# Recognition of a KTSC domain by a nanobody

The target is a KTSC domain-containing protein from Lacticaseibacillus, and the binder is a 119-residue nanobody.

Target sequence: MLTMIEQQTRNDVQISIDDSTFITVVPSAVYNLEVWEYVDGSRPHRMGRMDYKFNRDSFAGFIYRLFPGVDFVKIHDLQKQINPFFDFEV

Starting nanobody: QVQLVESGGGVVQPGRSLRLSCAASGFTLSVYNMGWYRQAPGKQRELVAYIFNNGGDTRYADSVKGRFTISRDNSKNTMYLQMNSLKPEDTAVYYCARRDYGTPNGHYWGQGTQVTVSS

Here is the predicted structure of the unmutated complex.
């Protein structure tokens, strides 16, 4: 219940990667997924963006390019958090 | 094996310059976001300068802007910090770091090099 309501009422979602990096999801945007980093704690820097809605198979490569040390389990976990905000067919 | 080795620290008078080096091995430095950080006694570690892996954008702490320059030499797999117009406030242990999502604190740290600015 709470998860469904939260998903339905959000225009913009932030998913934490670690203490200083996060993903924003705006499903209605052309570039609907962005990756951000707080370098000095003041203004975040956009590390990259993609059209996740139509290119989700490229997500692993996209994240690996930004964070070459990330493992597959973490990438899979991020996608499980991201996918509910998009209207994908079963 | 991944390694970051800082060098170039020392004791200098105010107004002088130093160049720090961070030699990387076990990975290609240019594919990672990289930074210089410093920690003075009794203070938290703070960002000094940062260089991004896409396009080479840089960020600097306000306290060092215009005096310090971060750069890299991909042929030597080495990052540098040129420190000009040094002040006593710049006294700290300087660390190079690789931004590394796969660790608990998100960075792989070198061992550090001491910079002391005093008359």
């Amino acid at each position: 219940m709470l998860t469904m309501i939260e998903q339905q009422t959000r225009n913009d979602v932030q998913i934490s990667i670690d203490d200083s990096t996060f993903i924003t999801v705006v499903p209605s945007a052309v570039y609907n997924l962005e990756v951000w980093e707080y370098v000095d704690g003041s203004r975040p820097h956009r590390m990259g963006r993609m059209d996740y809605k139509f290119n989700r198979d490229s997500f692993a490569g996209f994240i690996y390019r930004l964070f070459p040390g990330v493992d597959f389990v973490k990438i899979h976990d991020l996608q499980k958090q991201i996918n509910p905000f998009f209207d994908f067919e079963v | 094996q991944v390694q970051l080795v800082e060098s170039g620290g020392g004791v200098v008078q105010p107004g002088r310059s130093l160049r720090l080096s961070c030699a990387a091995s076990g990975f290609t430095l240019s594919v990672y976001n990289m930074g210089w950080y410093r920690q003075a006694p009794g203070k938290q570690r703070e960002l000094v300068a940062y260089i991004f892996n896409n396009g080479g954008d840089t960020r600097y702490a306000d306290s060092v802007k215009g005096r310090f320059t971060i750069s890299r030499d991909n042929s030597k797999n080495t990052m540098y910090l040129q420190m000009n117009s040094l002040k006593p406030e710049d006294t700290a242990v300087y660390y190079c770091a690789r931004r590394d999502y796969g660790t608990p604190n998100g960075h792989y740290w070198g061992q550090g090099t001491q910079v002391t600015v005093s008359s």

The site on the target spans strands bearing Asp18, Glu37, His45 and Met47, a loop from Val39 to Pro44, and a helix end where Leu66 leads into Phe67 and Pro68. Numbering runs sequentially along each chain, without an antibody scheme. The structures and binding effects described here, however plausible, are computed and have not been measured. Each variant is made from the running best, initially the starting nanobody, and compared with it.

## The target's acidic patch and Val39 loop

The first variant changes Tyr50 to Arg in CDR2, the binder's second recognition loop. The tyrosine hydrogen-bonds to target Glu37 and lies against both it and Val39. Introducing this replacement lowers predicted affinity. No reliable bound arrangement emerges, but a charge complementary to Glu37 seems a poor substitute for the ring and its hydroxyl.

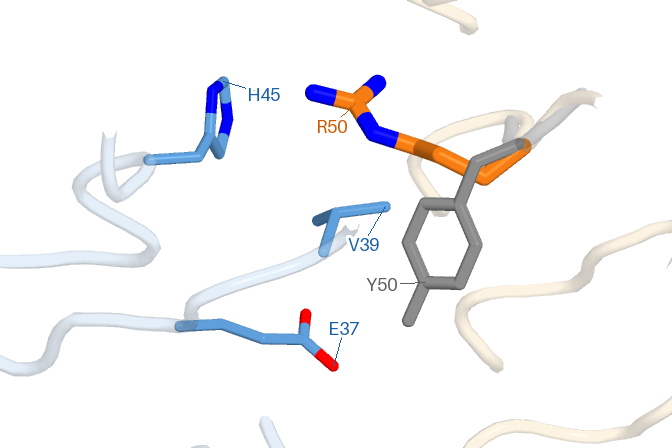
Tyr50 to Arg overlaid on the earlier pose, with the old side chain gray, the new one orange, and target Glu37, Val39 and His45 blue. Here and below, any dashes link polar atoms that lie close in one sampled model; the description keeps to bonds found in a majority of the models.

The next variant combines Asn33 to Ser in CDR1 with Arg99 to Phe in CDR3. Asn33 hydrogen-bonds to target Glu37, while Arg99 forms salt bridges with target Asp18 and Glu37 and a hydrogen bond to Ser20. Here is what the pair does in the model: it lowers affinity sharply. The new contacts are uncertain. Phenylalanine probably leaves the acidic groups without a countercharge, though the shorter serine may also contribute.

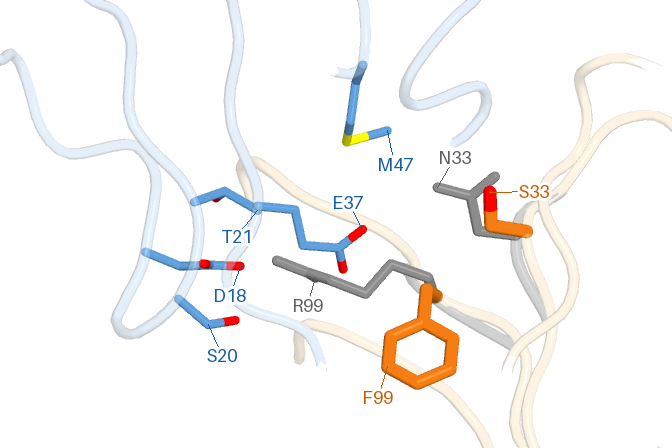
Arg99 to Phe and Asn33 to Ser, overlaid near target Asp18, Ser20 and Glu37.

Phe52 to Tyr and Arg59 to Tyr come together in CDR2. Phe52 rests on target Val39 and His45, and Arg59 hydrogen-bonds to the backbone of target Arg43. As a result of these replacements, predicted affinity decreases. The binder cannot be placed with confidence, and the cost could come from the added hydroxyl at 52, the missing guanidinium group at 59, or both.

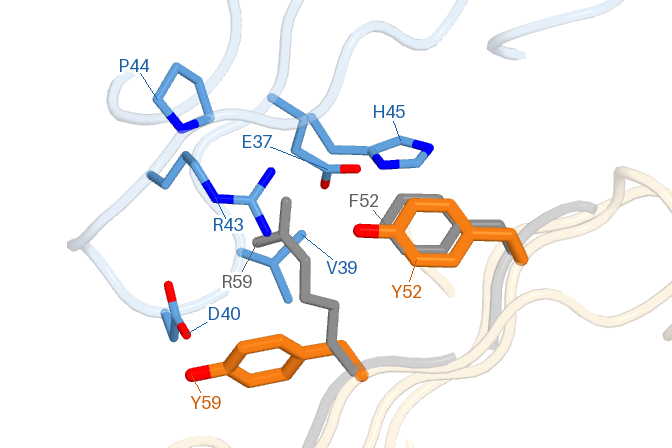
Phe52 to Tyr and Arg59 to Tyr, overlaid near target Val39, Arg43 and His45.

Phe52 to Glu exchanges the ring lying on target Val39 and His45 for a carboxylate. Introducing it is expected to lower binding greatly. The geometry is unresolved, but glutamate would plausibly cover the valine poorly and bring negative charge close to target Glu37.

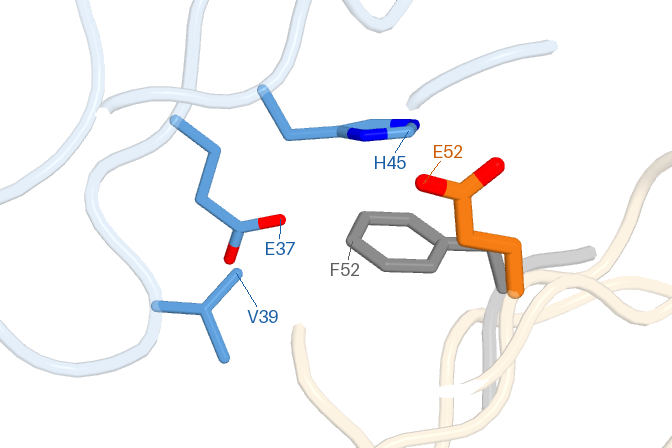
Phe52 to Glu, overlaid near target Glu37, Val39 and His45.

## The target's Pro68 loop and His45 strand

In CDR3, Tyr101 to Arg replaces a ring that leans against target Phe67. This variant loses predicted affinity, so the starting nanobody remains the running best. The arginine has no dependable modelled position, although a flexible, charged chain probably suits a phenyl neighbour here less well than another ring does.

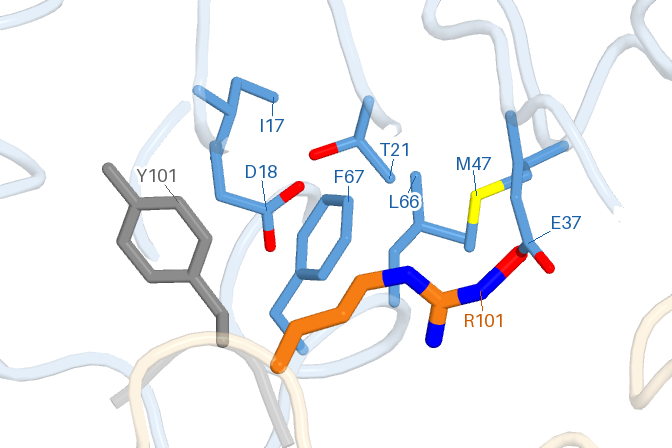
Tyr101 to Arg, with target Asp18, Thr21 and Phe67.

Val31 to Asp in CDR1 is paired with Gly55 to Asp in CDR2. Val31 sits against target Pro68, whereas Gly55 has no consistent partner. Introducing both into the binder raises its predicted affinity, and this variant becomes the running best.

Asp31 only grazes target Pro68, while Asp55 hydrogen-bonds to target His45. Nearby, binder Asn54 gains hydrogen bonds to target His45 and the Arg46 backbone, and binder Asn33 settles against target Met47. Binder Arg99 loses its packing against target Glu37 but keeps the salt bridge. A richer polar network along the strand may explain the gain, although neither replacement is tested alone.

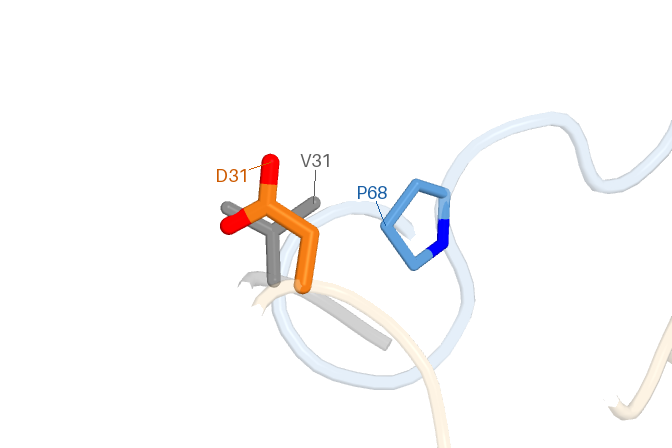
Val31 to Asp, with target Pro68.

Asn54 to Ile in CDR2 comes with His107 to Asp in CDR3. Asn54 hydrogen-bonds to target His45 and the backbone of Arg46 and Met47, and also lies against Met47. Binder His107 makes no lasting contact. The pair's predicted effect is to lower affinity steeply, and no well-defined complex results. Isoleucine's side chain cannot hydrogen-bond, which makes it the likelier cause, though an effect of Asp107 is not excluded.

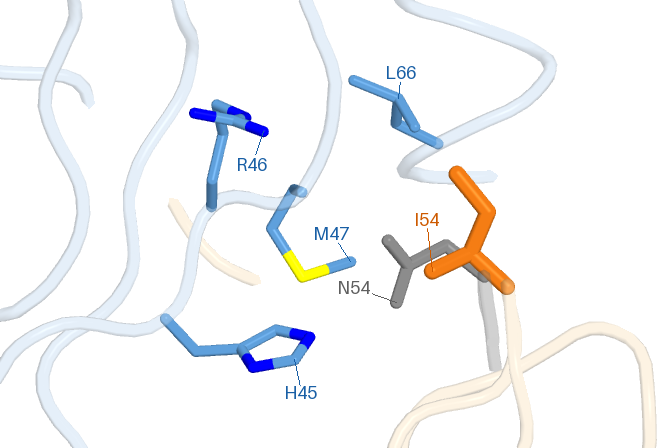
Asn54 to Ile, overlaid near target His45, Arg46 and Met47.

## The target surface from Arg43 to Met47

Tyr32 to Phe in CDR1 accompanies Arg59 to Glu in CDR2. Tyr32 contacts target Pro68, and Arg59 lies along target Arg43, hydrogen-bonding to its backbone despite their like charges. As a result of the two replacements, computed affinity decreases greatly. No trustworthy pose is available. Charge reversal looks attractive beside an arginine, but glutamate cannot donate a hydrogen bond to a backbone carbonyl, which may matter more. The lost hydroxyl at 32 could also play a part.

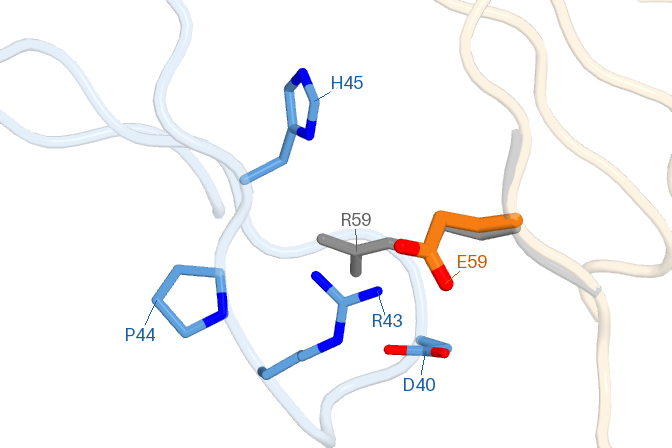
Arg59 to Glu, overlaid near target Asp40 and Arg43.

Phe52 to Thr puts a small, branched side chain in place of a ring that now spans target Val39, His45 and Met47. Introducing it is predicted to lower binding substantially. Its contacts cannot be assigned, but threonine is probably too short to cover this surface. Since it is neutral, charge need not be the whole explanation for the earlier glutamate result.

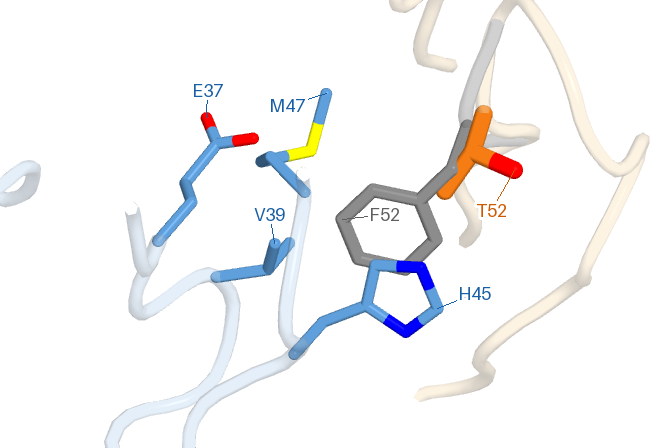
Phe52 to Thr, overlaid near target Val39, His45 and Met47.

Asn54 to Leu changes only the amide that hydrogen-bonds along the target strand from His45 to Met47. The Leu54 variant loses much of its predicted affinity, and its placement is uncertain. Leucine resembles asparagine in shape but is nonpolar, so the result suggests that this position depends on hydrogen bonding, in agreement with the variant carrying isoleucine.

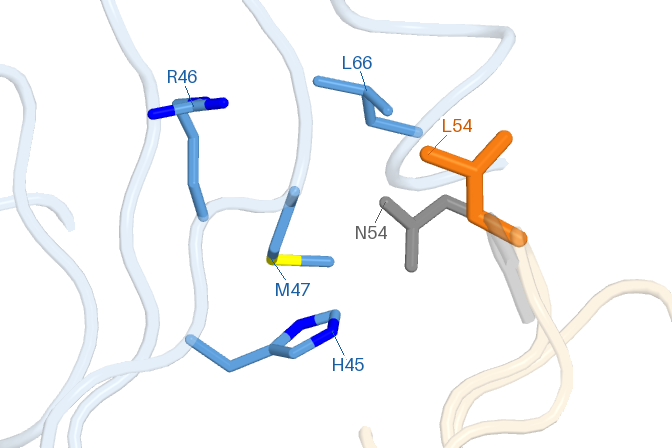
Asn54 to Leu, with target His45, Arg46, Met47 and Leu66.

Tyr32 to Pro and Phe52 to Ser replace the rings that meet target Pro68 and the Val39, His45 and Met47 surface, respectively. Introducing them lowers modelled affinity by a wide margin, with no convincing bound structure. Serine offers little packing surface and proline may distort CDR1, but their effects cannot be separated.

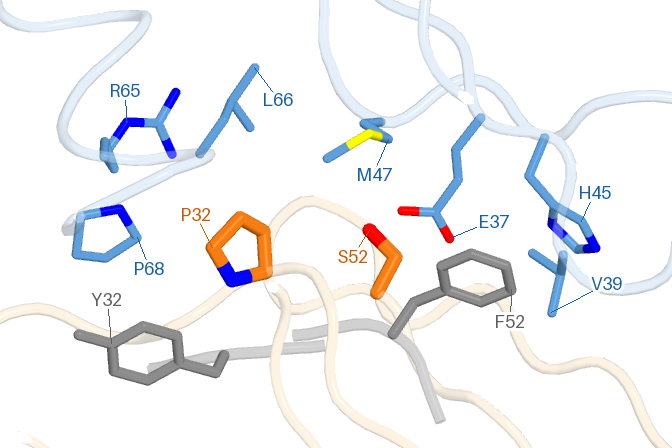
Phe52 to Ser and Tyr32 to Pro, with target Val39, His45, Met47 and Pro68.

Phe52 to Asn is combined with Asp55 to Gly. Both old residues meet target His45, the aspartate through a hydrogen bond and the ring through packing that extends to Val39 and Met47. Here is what the combination does: it lowers predicted affinity heavily. The binding mode is unclear, though the loss of both nonpolar cover and a polar partner for the histidine is a reasonable explanation.

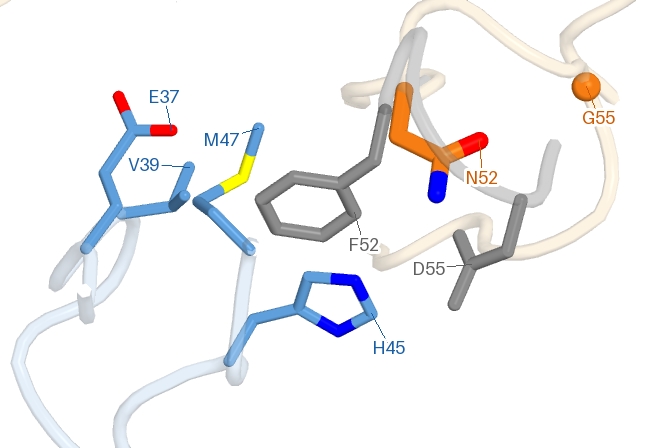
Phe52 to Asn and Asp55 to Gly, overlaid near target Val39, His45 and Met47.

## The rim and centre of the interface

Asp31 to Val in CDR1 comes with Asp57 to Gly in CDR2. Asp31 brushes target Pro68, and Asp57 rests against target His45. As a result of these replacements, predicted affinity increases, and both pass into the running best alongside Asp55. Val31 likewise makes only glancing contact with the proline, and Gly57 has no stable partner, so the contacts do not explain the gain.

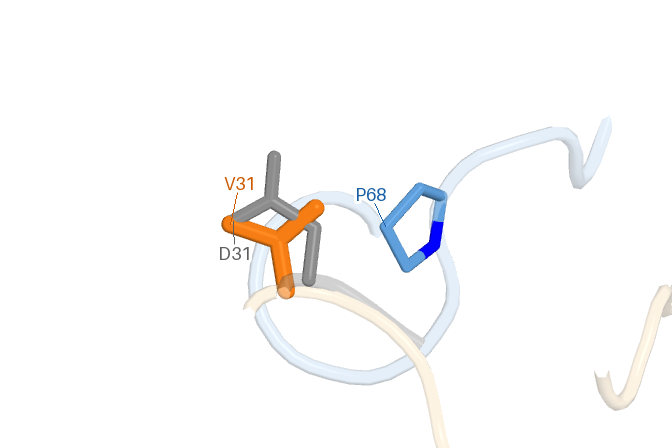
Asp31 to Val, with target Pro68.

Phe52 to Tyr, now made alone, adds a hydroxyl to the ring covering target Val39, His45 and Met47. Introducing it is expected to lower binding sharply. Tyrosine meets the same target residues, so the contacts leave the loss unexplained. One possibility is that the hydroxyl is crowded, or is shielded from water without finding a partner.

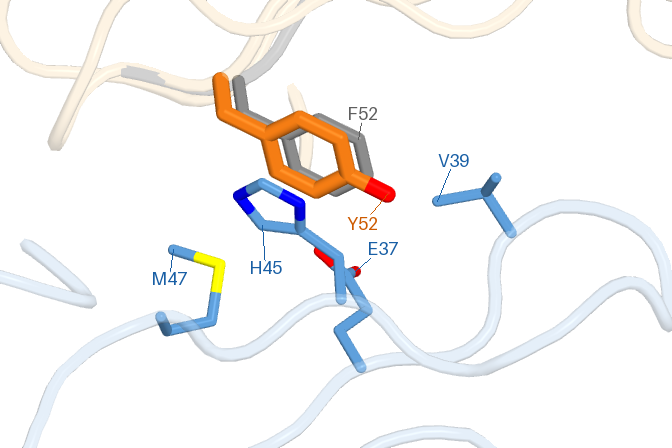
Phe52 to Tyr, with target Glu37, Val39, His45 and Met47.

Arg59 to Trp is paired with Arg99 to His. Arg59 now hydrogen-bonds to target Ser42 as well as the Arg43 backbone, while Arg99 engages target Asp18, Glu37 and Ser20. This variant loses a great deal of predicted affinity and has no settled pose. Histidine is shorter than arginine and mostly neutral, and tryptophan is bulky and rigid, so either could disrupt these polar contacts.

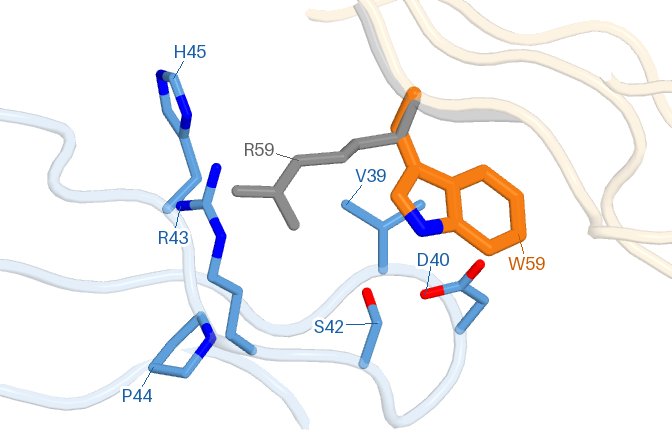
Arg59 to Trp, overlaid near target Val39, Ser42 and Arg43.

Asn53 to His alters a CDR2 residue that hydrogen-bonds to the backbone of target Leu66, at the helix end. Introducing it raises the binder's predicted affinity, and it joins the running best. His53 keeps the hydrogen bond and also lies against the leucine. The imidazole ring probably helps by adding contact surface while remaining polar.

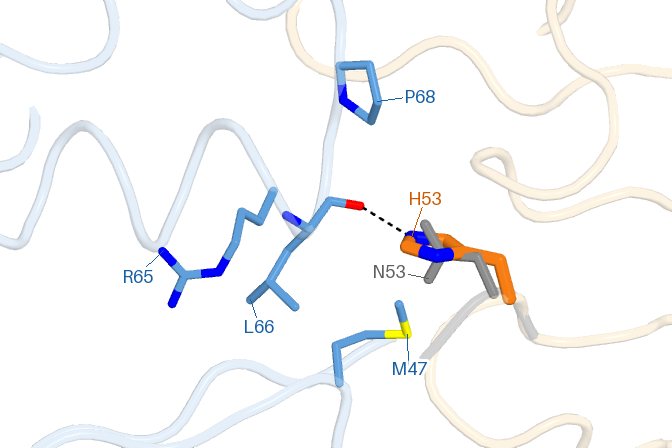
Asn53 to His, with target Arg65, Leu66 and Pro68.

## The interface as a whole

The overall best design differs from the start by Asn53 to His, Gly55 to Asp and Asp57 to Gly. It is predicted to bind far better, and its interface is modelled with confidence.

Final nanobody: QVQLVESGGGVVQPGRSLRLSCAASGFTLSVYNMGWYRQAPGKQRELVAYIFHNDGGTRYADSVKGRFTISRDNSKNTMYLQMNSLKPEDTAVYYCARRDYGTPNGHYWGQGTQVTVSS

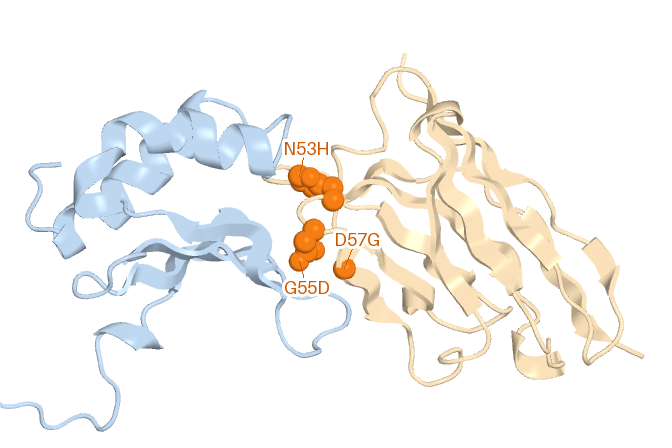
The final complex, with the target pale blue, the binder pale orange, and side chains that differ from the start as orange spheres.

The predictions favor a binder centred on CDR2. Position 52 calls for phenylalanine over target Val39, His45 and Met47, and position 54 for an amide that bonds to the target strand. Position 53 benefits from a polar ring beside target Leu66. Binder Asp55, facing target His45, and Gly57 belong to the favored combination, though neither is assessed alone.

Around this centre, tyrosine is preferred to arginine at 50, against target Glu37 and Val39, and at 101, against target Phe67. Paired replacements suggest keeping binder Arg99 for the acidic patch, Arg59 for the backbone of target Arg43 and, less certainly, Tyr32 on target Pro68. The predictions argue most clearly against small or charged residues, or even an added hydroxyl, at 52, and against aliphatic side chains at 54.